Student: The target is the YqaJ viral recombinase domain-containing protein from Macrosiphini.

Target sequence: MNIKRQHQCNEWHLERRKRLTASVFGKLCKMRQTTSREKVIKEMLYGTFSGNVATRYGIAHEDMAKEELEKIIGKKIESAGLFVDANLQFLAASPDGLIDNDSLVEIKCPASAKSFTPEEGILMKKIKSCTIENGQLHLKRNDSYFYQVQGQLHITRKMFCYFCIWTPKGLMYEKIEKDDDFWDKNMKSQLTTFFTEYFLSEVLKDSLILNE

Starting minibinder: QDFSISSSEEIKEIIIRILIRIILELIVFLEDFVKIMKKNGGDKELYKKVIKIAAEIVYSLIKIVRFLLRQ

Predicted complex (target, then binder):
């Protein structure tokens, strides 16, 4: 299911707040048993997400990064909206773009590496999510971004994600394939348990007058 | 090759999906109802009863989902 996000920004935001979005999947799947679920949920529901400097930087440069990626791969990147999982309707994804009928785009513009190429930023450990393997970008499978990518691929039913690191000095990408085994083994049960055991109860409390 | 609803695990999964959809729709209903009540200042006692009953239904459905997940 794809919900348009254009002039219906309020509707887009309302649909997201009831659901677990792919950007938080890594946190939810990897957090320790001792981590307060109530605190995490309150941050998700009430978070004064004003955007830190790094997040605002990434948002500001996303369109530029998309244009550069289009030149490199020779394909048009189409707008994406909010996708809701057809079966697990408490899961949602907002990929940065769509390519052809089978691919997503996810772009990271790390402020910590803005003075370096992506390769330099990785080698200097300004970007810790990725490695360089045979001169190519490689997203670490244990990184939260990998969970985001796999979540988006599962929810959208797409086969590939162009995972892109952009800086003003250059761009690298990896074409990441959907991994159903990773989803089934590392994500599906964790997200379902979190939603049903903790999230729904807190959302209900937060929405009711009784919770004052 | 054809998918089948003959296994108890497949039936359970379908039921869980349906229950989660119902739960989400009831939460949306409650949110909208609370907003209307706050704006219009209607009959507080009637609105409190409706909210309480709907919340109890949601909690009961959550318990059923948790039970099915443990099976």
């Amino acid at each position: 299911m794809n919900i348009k996000r254009q002039h219906q920004c309020n509707e887009w935001h309302l649909e997201r707040r009831k659901r677990l979005t792919a950007s938080v999947f890594g946190k939810l799947c990897k957090m320790r048993q001792t981590t307060s679920r109530e605190k995490v949920i309150k941050e998700m529901l009430y978070g004064t997400f004003s955007g830190n400097v790094a997040t605002r930087y990434g948002i500001a440069h996303e369109d530029m990064a998309k244009e550069e990626l289009e030149k490199i791969i020779g394909k048009k990147i189409e707008s994406a909206g909010l996708f809701v999982d057809a079966n697990l309707q408490f899961l949602a994804a907002s990929p940065d773009g769509l390519i052809d009928n089978d691919s997503l785009v996810e772009i990271k513009c790390p402020a910590s590496a803005k003075s370096f190429t992506p390769e330099e930023g990785i080698l200097m450990k300004k970007i810790k999510s990725c490695t360089i393997e045979n001169g190519q970008l490689h997203l670490k499978r244990n990184d939260s971004y990998f969970y985001q990518v796999q979540g988006q691929l599962h929810i959208t039913r797409k086969m590939f994600c162009y995972f892109c690191i952009w800086t003003p000095k250059g761009l690298m990408y990896e074409k990441i394939e959907k991994d159903d085994d990773f989803w089934d083994k590392n994500m599906k049960s964790q997200l379902t348990t979190f939603f049903t055991e903790y999230f729904l109860s807190e959302v209900l409390k937060d929405s009711l007058i009784l919770n004052e | 090759q054809d998918f089948s609803i003959s296994s108890s695990e497949e039936i359970k999964e379908i039921i869980i999906r349906i229950l989660i959809r119902i739960i989400l729709e009831l939460i949306v209903f409650l949110e909208d109802f609370v907003k209307i009540m706050k704006k219009n200042g209607g009959d507080k006692e009637l609105y409190k009863k409706v909210i309480k009953i709907a919340a109890e239904i949601v909690y009961s459905l959550i318990k059923i989902v948790r039970f099915l997940l443990r099976q």

Tutor: All structures and binding effects here are computed predictions rather than laboratory measurements.

Student: The first round gives the binder tyrosine in place of Glu31, methionine in place of Ile62, histidine in place of Arg66 and glutamine in place of Leu69. What happens?

Tutor: The predicted effect is negative. Neither design has a reliable placement on the target, so contacts cannot explain why. The starting design remains the template, the best so far.

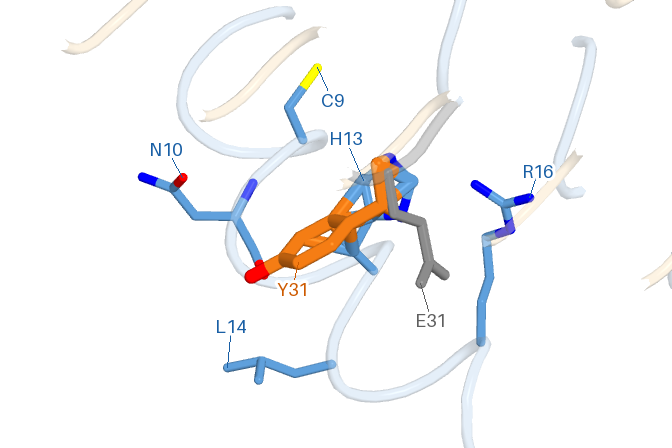
Tyrosine (orange) in place of Glu31 (gray, old binder overlaid on the new pose) appears with target His13, Leu14 and Arg16 (blue). Dashes in these pictures mark polar contacts in a single prediction; the text counts only contacts that most of the models share.

Student: What about phenylalanine in place of Ile27 and tyrosine in place of Val58?

Tutor: Predicted affinity is lower, so the template stays. Each binder helix acquires a bulky ring, but how the binder sits remains uncertain.

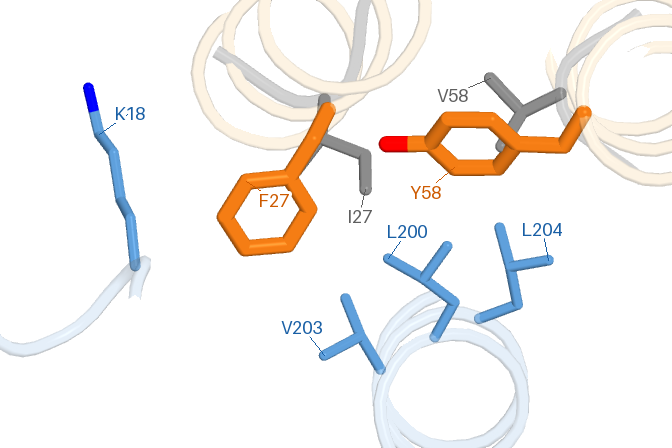
Phenylalanine in place of Ile27 and tyrosine in place of Val58 appear with target Leu200, Val203 and Leu204.

Student: And leucine in place of Arg21?

Tutor: A predicted gain, and it enters the template. The binder now has a credible placement, with Leu21 on its first helix resting against target Gln89. That spot apparently suits a compact nonpolar side chain better than a long, charged one.

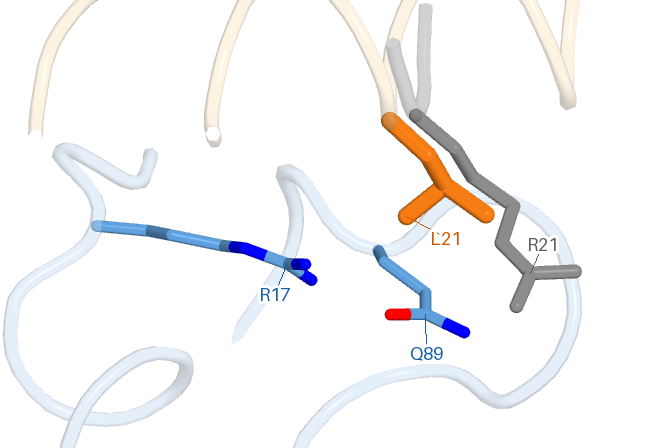
Leucine in place of Arg21 appears with target Arg17 and Gln89.

Student: Leucine in place of Ser6 and leucine in place of Val65?

Tutor: The pair is predicted to be helpful and is kept. Binder position 6, in a loop, has no lasting contact either way. Position 65, on the second helix, still meets target Thr196, which leucine may cover better. Binder Ile20 also gains contact with target Gln89, though some packing elsewhere disappears.

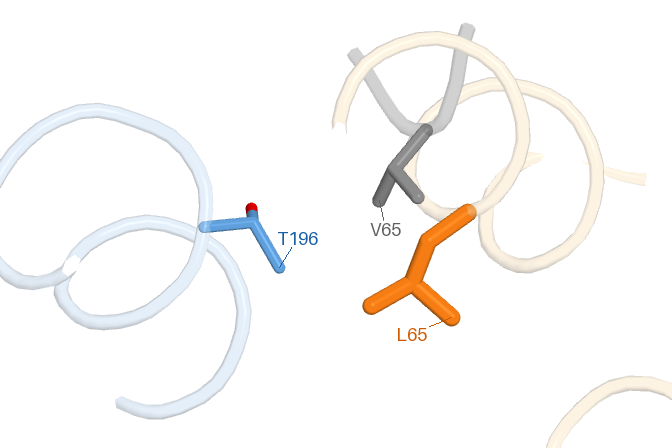
Leucine in place of Val65 appears with target Thr196.

Student: How about glycine in place of Ile5, glutamate in place of Ile36 and histidine in place of Ile62?

Tutor: This is expected to be a weaker binder and is set aside. Binder positions 5 and 36 make no steady contact. His62 keeps isoleucine's contact with target Leu200, adds target Ser201 and Leu204, and hydrogen-bonds to the target backbone at Thr196. Burying a polar ring may cost more than those contacts repay.

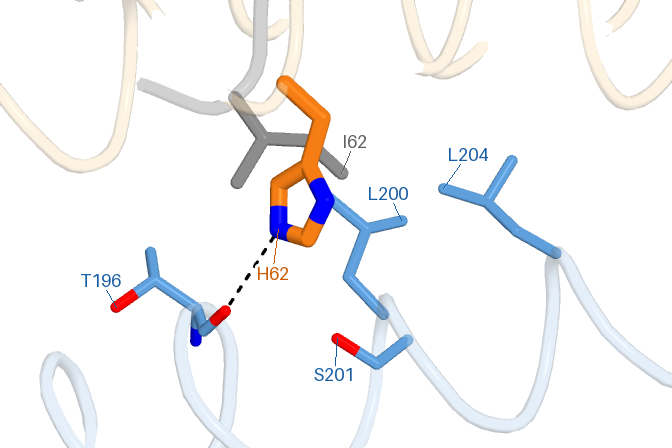
Histidine in place of Ile62 appears with target Thr196, Leu200, Ser201 and Leu204.

Student: Valine in place of Arg17, methionine in place of Val28 and tryptophan in place of Tyr59?

Tutor: A predicted loss, so the template stands. Binder position 17 loses a backbone hydrogen bond with target Gln89, and position 28 trades target His13, Arg16 and Arg17 for Leu14. Trp59 packs as tyrosine does. Salt bridges to target Arg16 and Arg17 also vanish, leaving several possible causes.

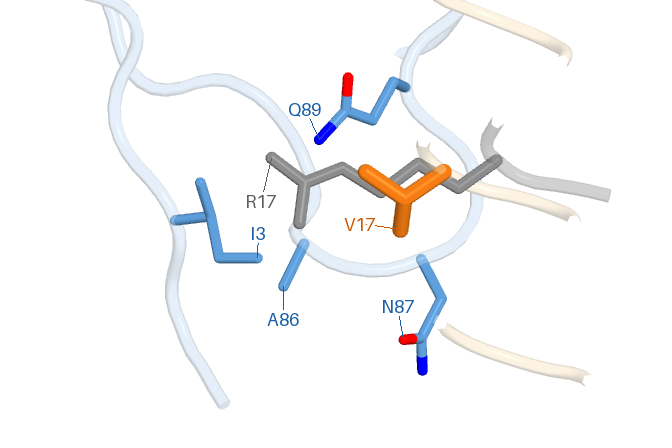
Valine in place of Arg17 appears with target Ala86, Asn87 and Gln89.

Student: What of valine in place of Ile20, aspartate in place of Glu31 and valine in place of Leu69?

Tutor: Predicted affinity is higher, and all three carry forward. The shorter Val20 and Val69 only graze target Phe90 and Thr192, respectively, and Asp31 gives up a salt bridge with target Lys18. However, binder Arg66 gains hydrogen bonds to the target backbone at Thr196 and Glu197. Smaller side chains may let the helices settle more favorably.

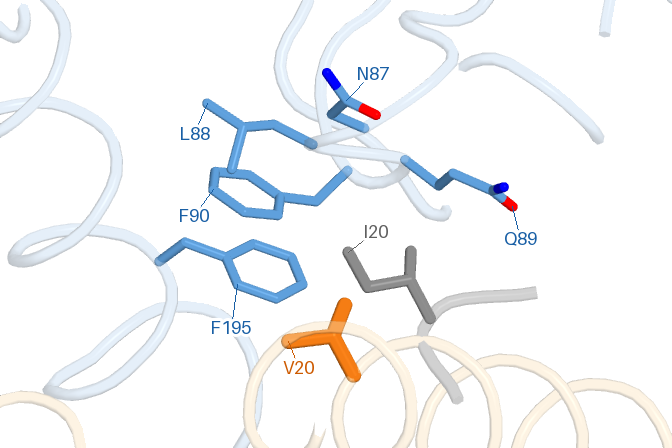
Valine in place of Ile20 appears with target Gln89, Phe90 and Phe195.

Student: Phenylalanine in place of Tyr59 and glutamate in place of Leu65?

Tutor: The predicted effect is strongly negative, and neither is kept. In the template, Tyr59 lies against target Leu204 and Leu65 against target Thr196; the variant has no dependable placement. Putting charge at a packing position is a plausible cause, though the lost hydroxyl could matter too.

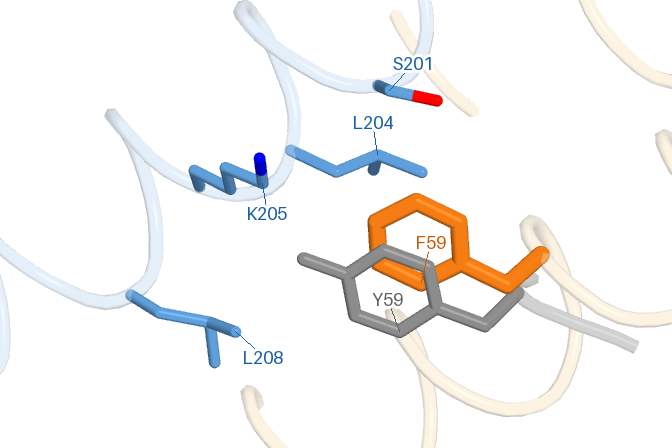
Phenylalanine in place of Tyr59 appears with target Ser201 and Leu204.

Student: Asparagine in place of Leu21, histidine in place of Ile62, threonine in place of Arg66 and histidine in place of Arg70?

Tutor: A large predicted loss, leaving the template unchanged. Thr66 loses arginine's hydrogen bonds to target Thr196, Glu197 and Ser201, probably for lack of reach. His70 turns a salt bridge with target Glu197 into a hydrogen bond, Asn21 swaps packing for a hydrogen bond at target Gln89, and His62 again puts a polar ring against target Leu200. Any could contribute.

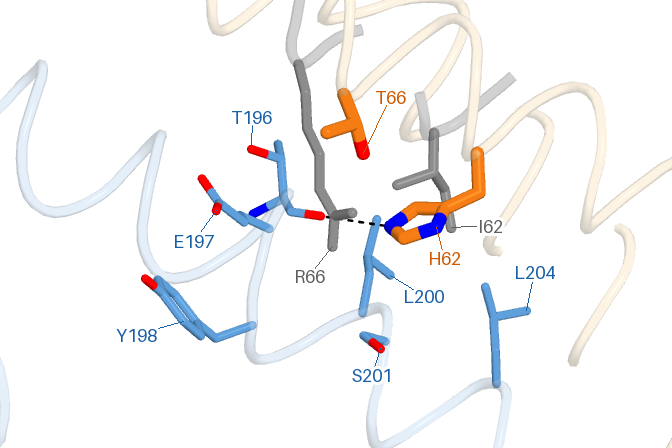
Histidine in place of Ile62 and threonine in place of Arg66 appear with target Thr196, Glu197 and Leu200.

Student: And glycine in place of Ile5 with isoleucine in place of Leu30?

Tutor: This is expected to be a stronger binder and becomes the template. The mutated sites explain little: Gly5 has no stable contact, and Ile30 only brushes target Leu208, where leucine packs. The benefit may be indirect, since binder Leu24 now packs against target Arg17 and binder Glu25 forms a salt bridge with it.

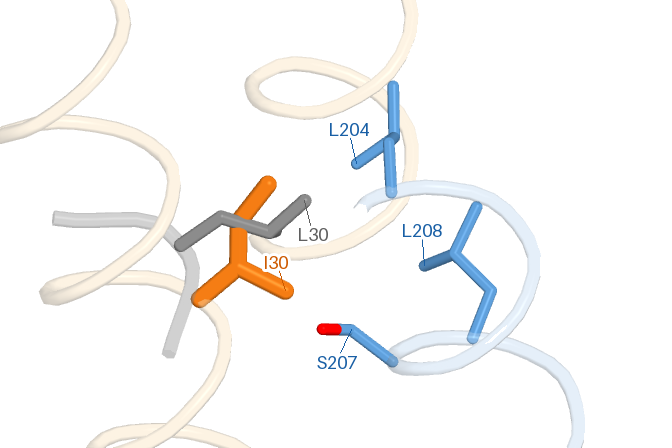
Isoleucine in place of Leu30 appears with target Leu204, Ser207 and Leu208.

Student: Methionine in place of Leu24, tryptophan in place of Ile62 and serine in place of Val69?

Tutor: Predicted affinity is far lower, so all are dropped. The original residues rest against target Arg17, Leu200 and Thr192, respectively, whereas the variant cannot be placed reliably. Tryptophan may be too bulky, but its effect is not isolated.

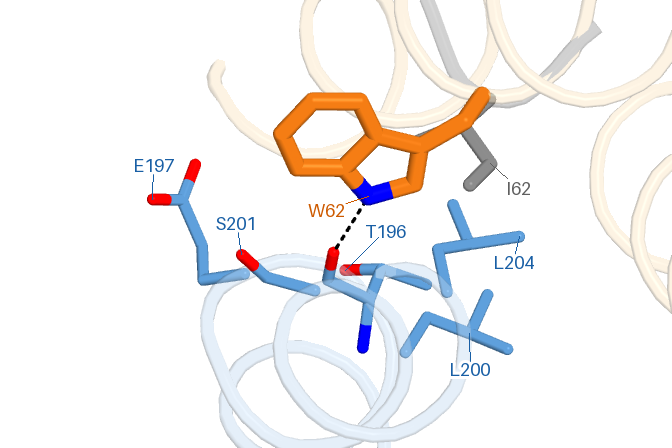
Tryptophan in place of Ile62 appears with target Thr196, Leu200 and Leu204.

Student: What about arginine in place of Lys38 and histidine in place of Ile62?

Tutor: The pair is predicted to be very harmful and is discarded. Arg38 loses lysine's hydrogen bonds to the target backbone at Leu210 and Asn211. His62 bonds to the backbone of target Thr196 while binder Arg66 loses that bond, suggesting competition. Histidine here has accompanied repeated losses, though never alone.

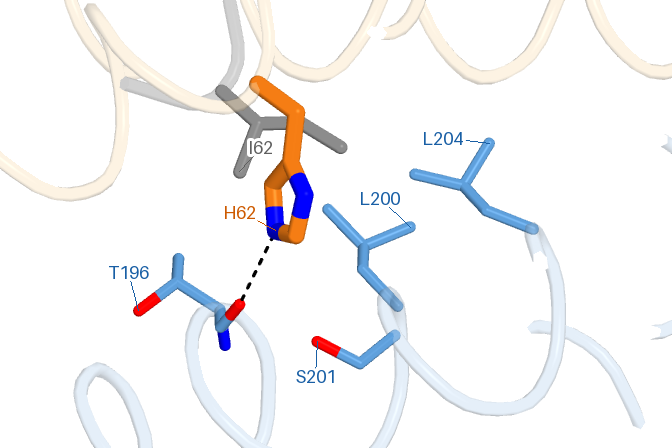
Histidine in place of Ile62 appears with target Thr196 and Leu200.

Student: Arginine in place of Glu13, methionine in place of Arg17 and aspartate in place of Arg70?

Tutor: This is expected to be a much weaker binder, so the template holds. The charge reversals remove salt bridges from binder Glu13 to target Lys188 and from binder Arg70 to target Glu197, which aspartate may repel. Met17 moves to target Gln89, and Arg13 takes over its hydrogen bonding to target Asn87, apparently without compensating.

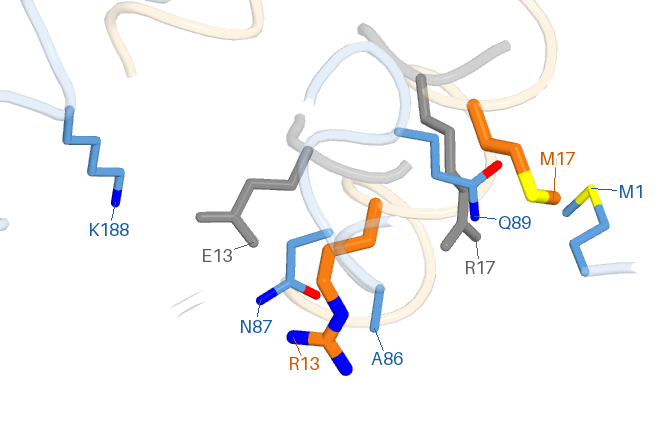
Methionine in place of Arg17 and arginine in place of Glu13 appear with target Asn87, Gln89 and Lys188.

Student: Leucine in place of Ile15 and glutamate in place of Asp31?

Tutor: They are predicted to be harmless but no real help, and are not adopted. Binder position 15 has no steady contact. Glu31 keeps the hydrogen bond to target Ser207 and adds a salt bridge with target Lys18, perhaps offset by binder Arg66 losing its bond to target Ser201.

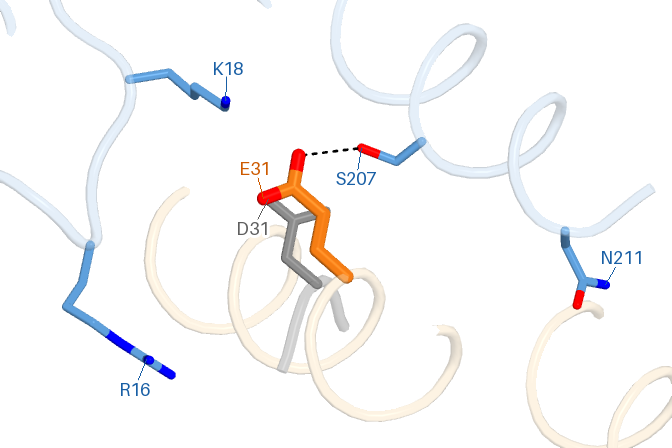
Glutamate in place of Asp31 appears with target Lys18 and Ser207.

Student: Threonine in place of Val28, arginine in place of Lys38, glycine in place of Asn40 and glutamate in place of Tyr59?

Tutor: The predicted effect is positive, giving a new template. Thr28 exchanges packing against target Arg16 for a hydrogen bond to target Lys18. Arg38 bonds to the target backbone at Ile209 instead of Leu210 and Asn211, while binder Val34 and Met37 gain nonpolar contact with target Leu210. Glu59 still meets target Leu204, and Gly40, in a loop, has no lasting contact. No single mutation can be credited.

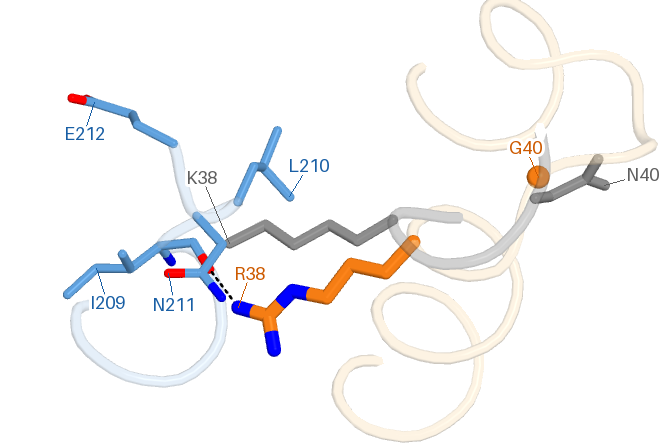
Arginine in place of Lys38 and glycine in place of Asn40 appear with target Ile209, Leu210 and Asn211.

Student: Phenylalanine in place of Leu21, valine in place of Ile23, aspartate in place of Glu59 and glutamine in place of Arg70?

Tutor: A predicted loss, so none is retained. Phe21 and Asp59 only skim target Gln89 and Leu204, respectively, although Val23 holds on to target Leu200. Gln70 replaces the salt bridge to target Glu197 with a hydrogen bond. Looser packing and lost charge pairing may both count.

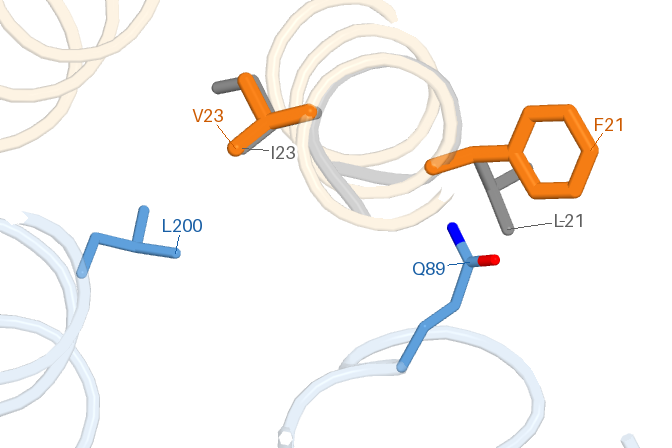
Valine in place of Ile23 and phenylalanine in place of Leu21 appear with target Gln89 and Leu200.

Student: And alanine in place of Leu24, lysine in place of Arg38 and histidine in place of Ile51?

Tutor: Predicted affinity is much lower, and the template stays. Leu24 and Ile51 touch the target only lightly, whereas Ala24 meets target Leu14 and His51 meets target Leu208 and Asn211. Lys38 bonds to the target backbone at Leu210 instead of Ile209. But the binder shifts, and its Thr28, Ile30 and Val34 lose contact with target Lys18, Ser207 and Leu210, respectively, which may outweigh the additions.

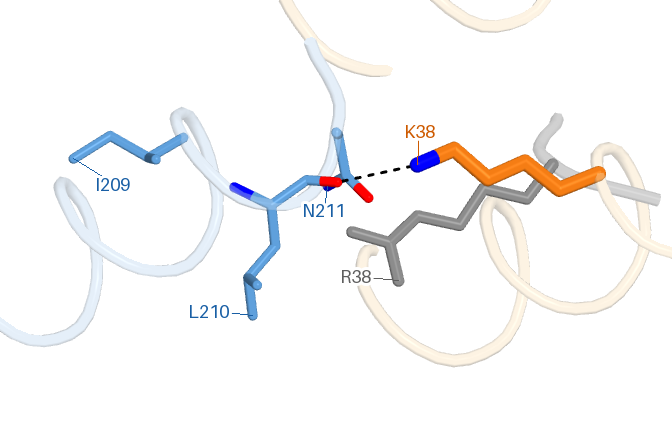
Lysine in place of Arg38 appears with target Ile209, Leu210 and Asn211.

Student: Which design is best overall?

Tutor: The template from round fifteen, expected to be a far stronger binder than the start, with a confidently predicted interface. It carries Gly5, Leu6, Val20, Leu21, Thr28, Ile30, Asp31, Arg38, Gly40, Glu59, Leu65 and Val69.

Final sequence: QDFSGLSSEEIKEIIIRILVLIILELITFIDDFVKIMRKGGGDKELYKKVIKIAAEIVESLIKILRFLVRQ

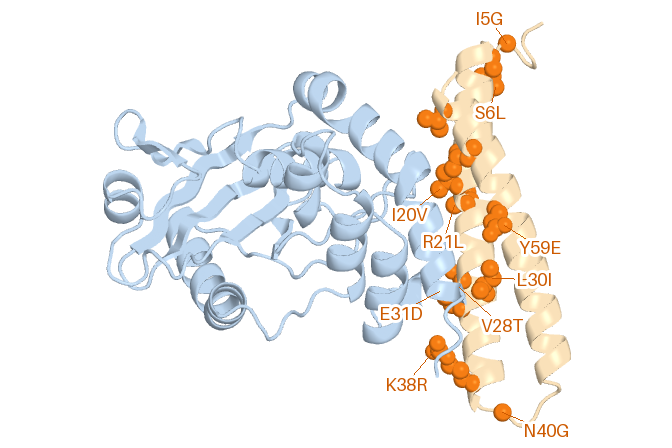
The final complex shows the target in pale blue and the binder in pale orange, with changed side chains as orange spheres.

Student: So what does this target want from a binder?

Tutor: The predictions favor moderately sized nonpolar side chains along both binder helices. Binder Ile23 and Ile62 cover target Leu200, Val58 meets target Leu204, Leu65 and Val69 meet target Thr196 and Thr192, and Val34 and Met37 cover target Leu210. Binder Val20 and Leu21 sit against target Phe90 and Gln89, with Leu21 the only gain isolated to one mutation.

Around that core, they favor long, positive side chains at binder positions 66 and 70 for target Glu197, and hydrogen bonds from binder Arg17, Thr28, Asp31 and Arg38 to target Asn87, Lys18, Ser207 and the Ile209 backbone, respectively.

They disfavor histidine or tryptophan at binder position 62, glutamate at 65, and replacing the arginines at 17, 66 or 70, although each warning rests on combined mutations.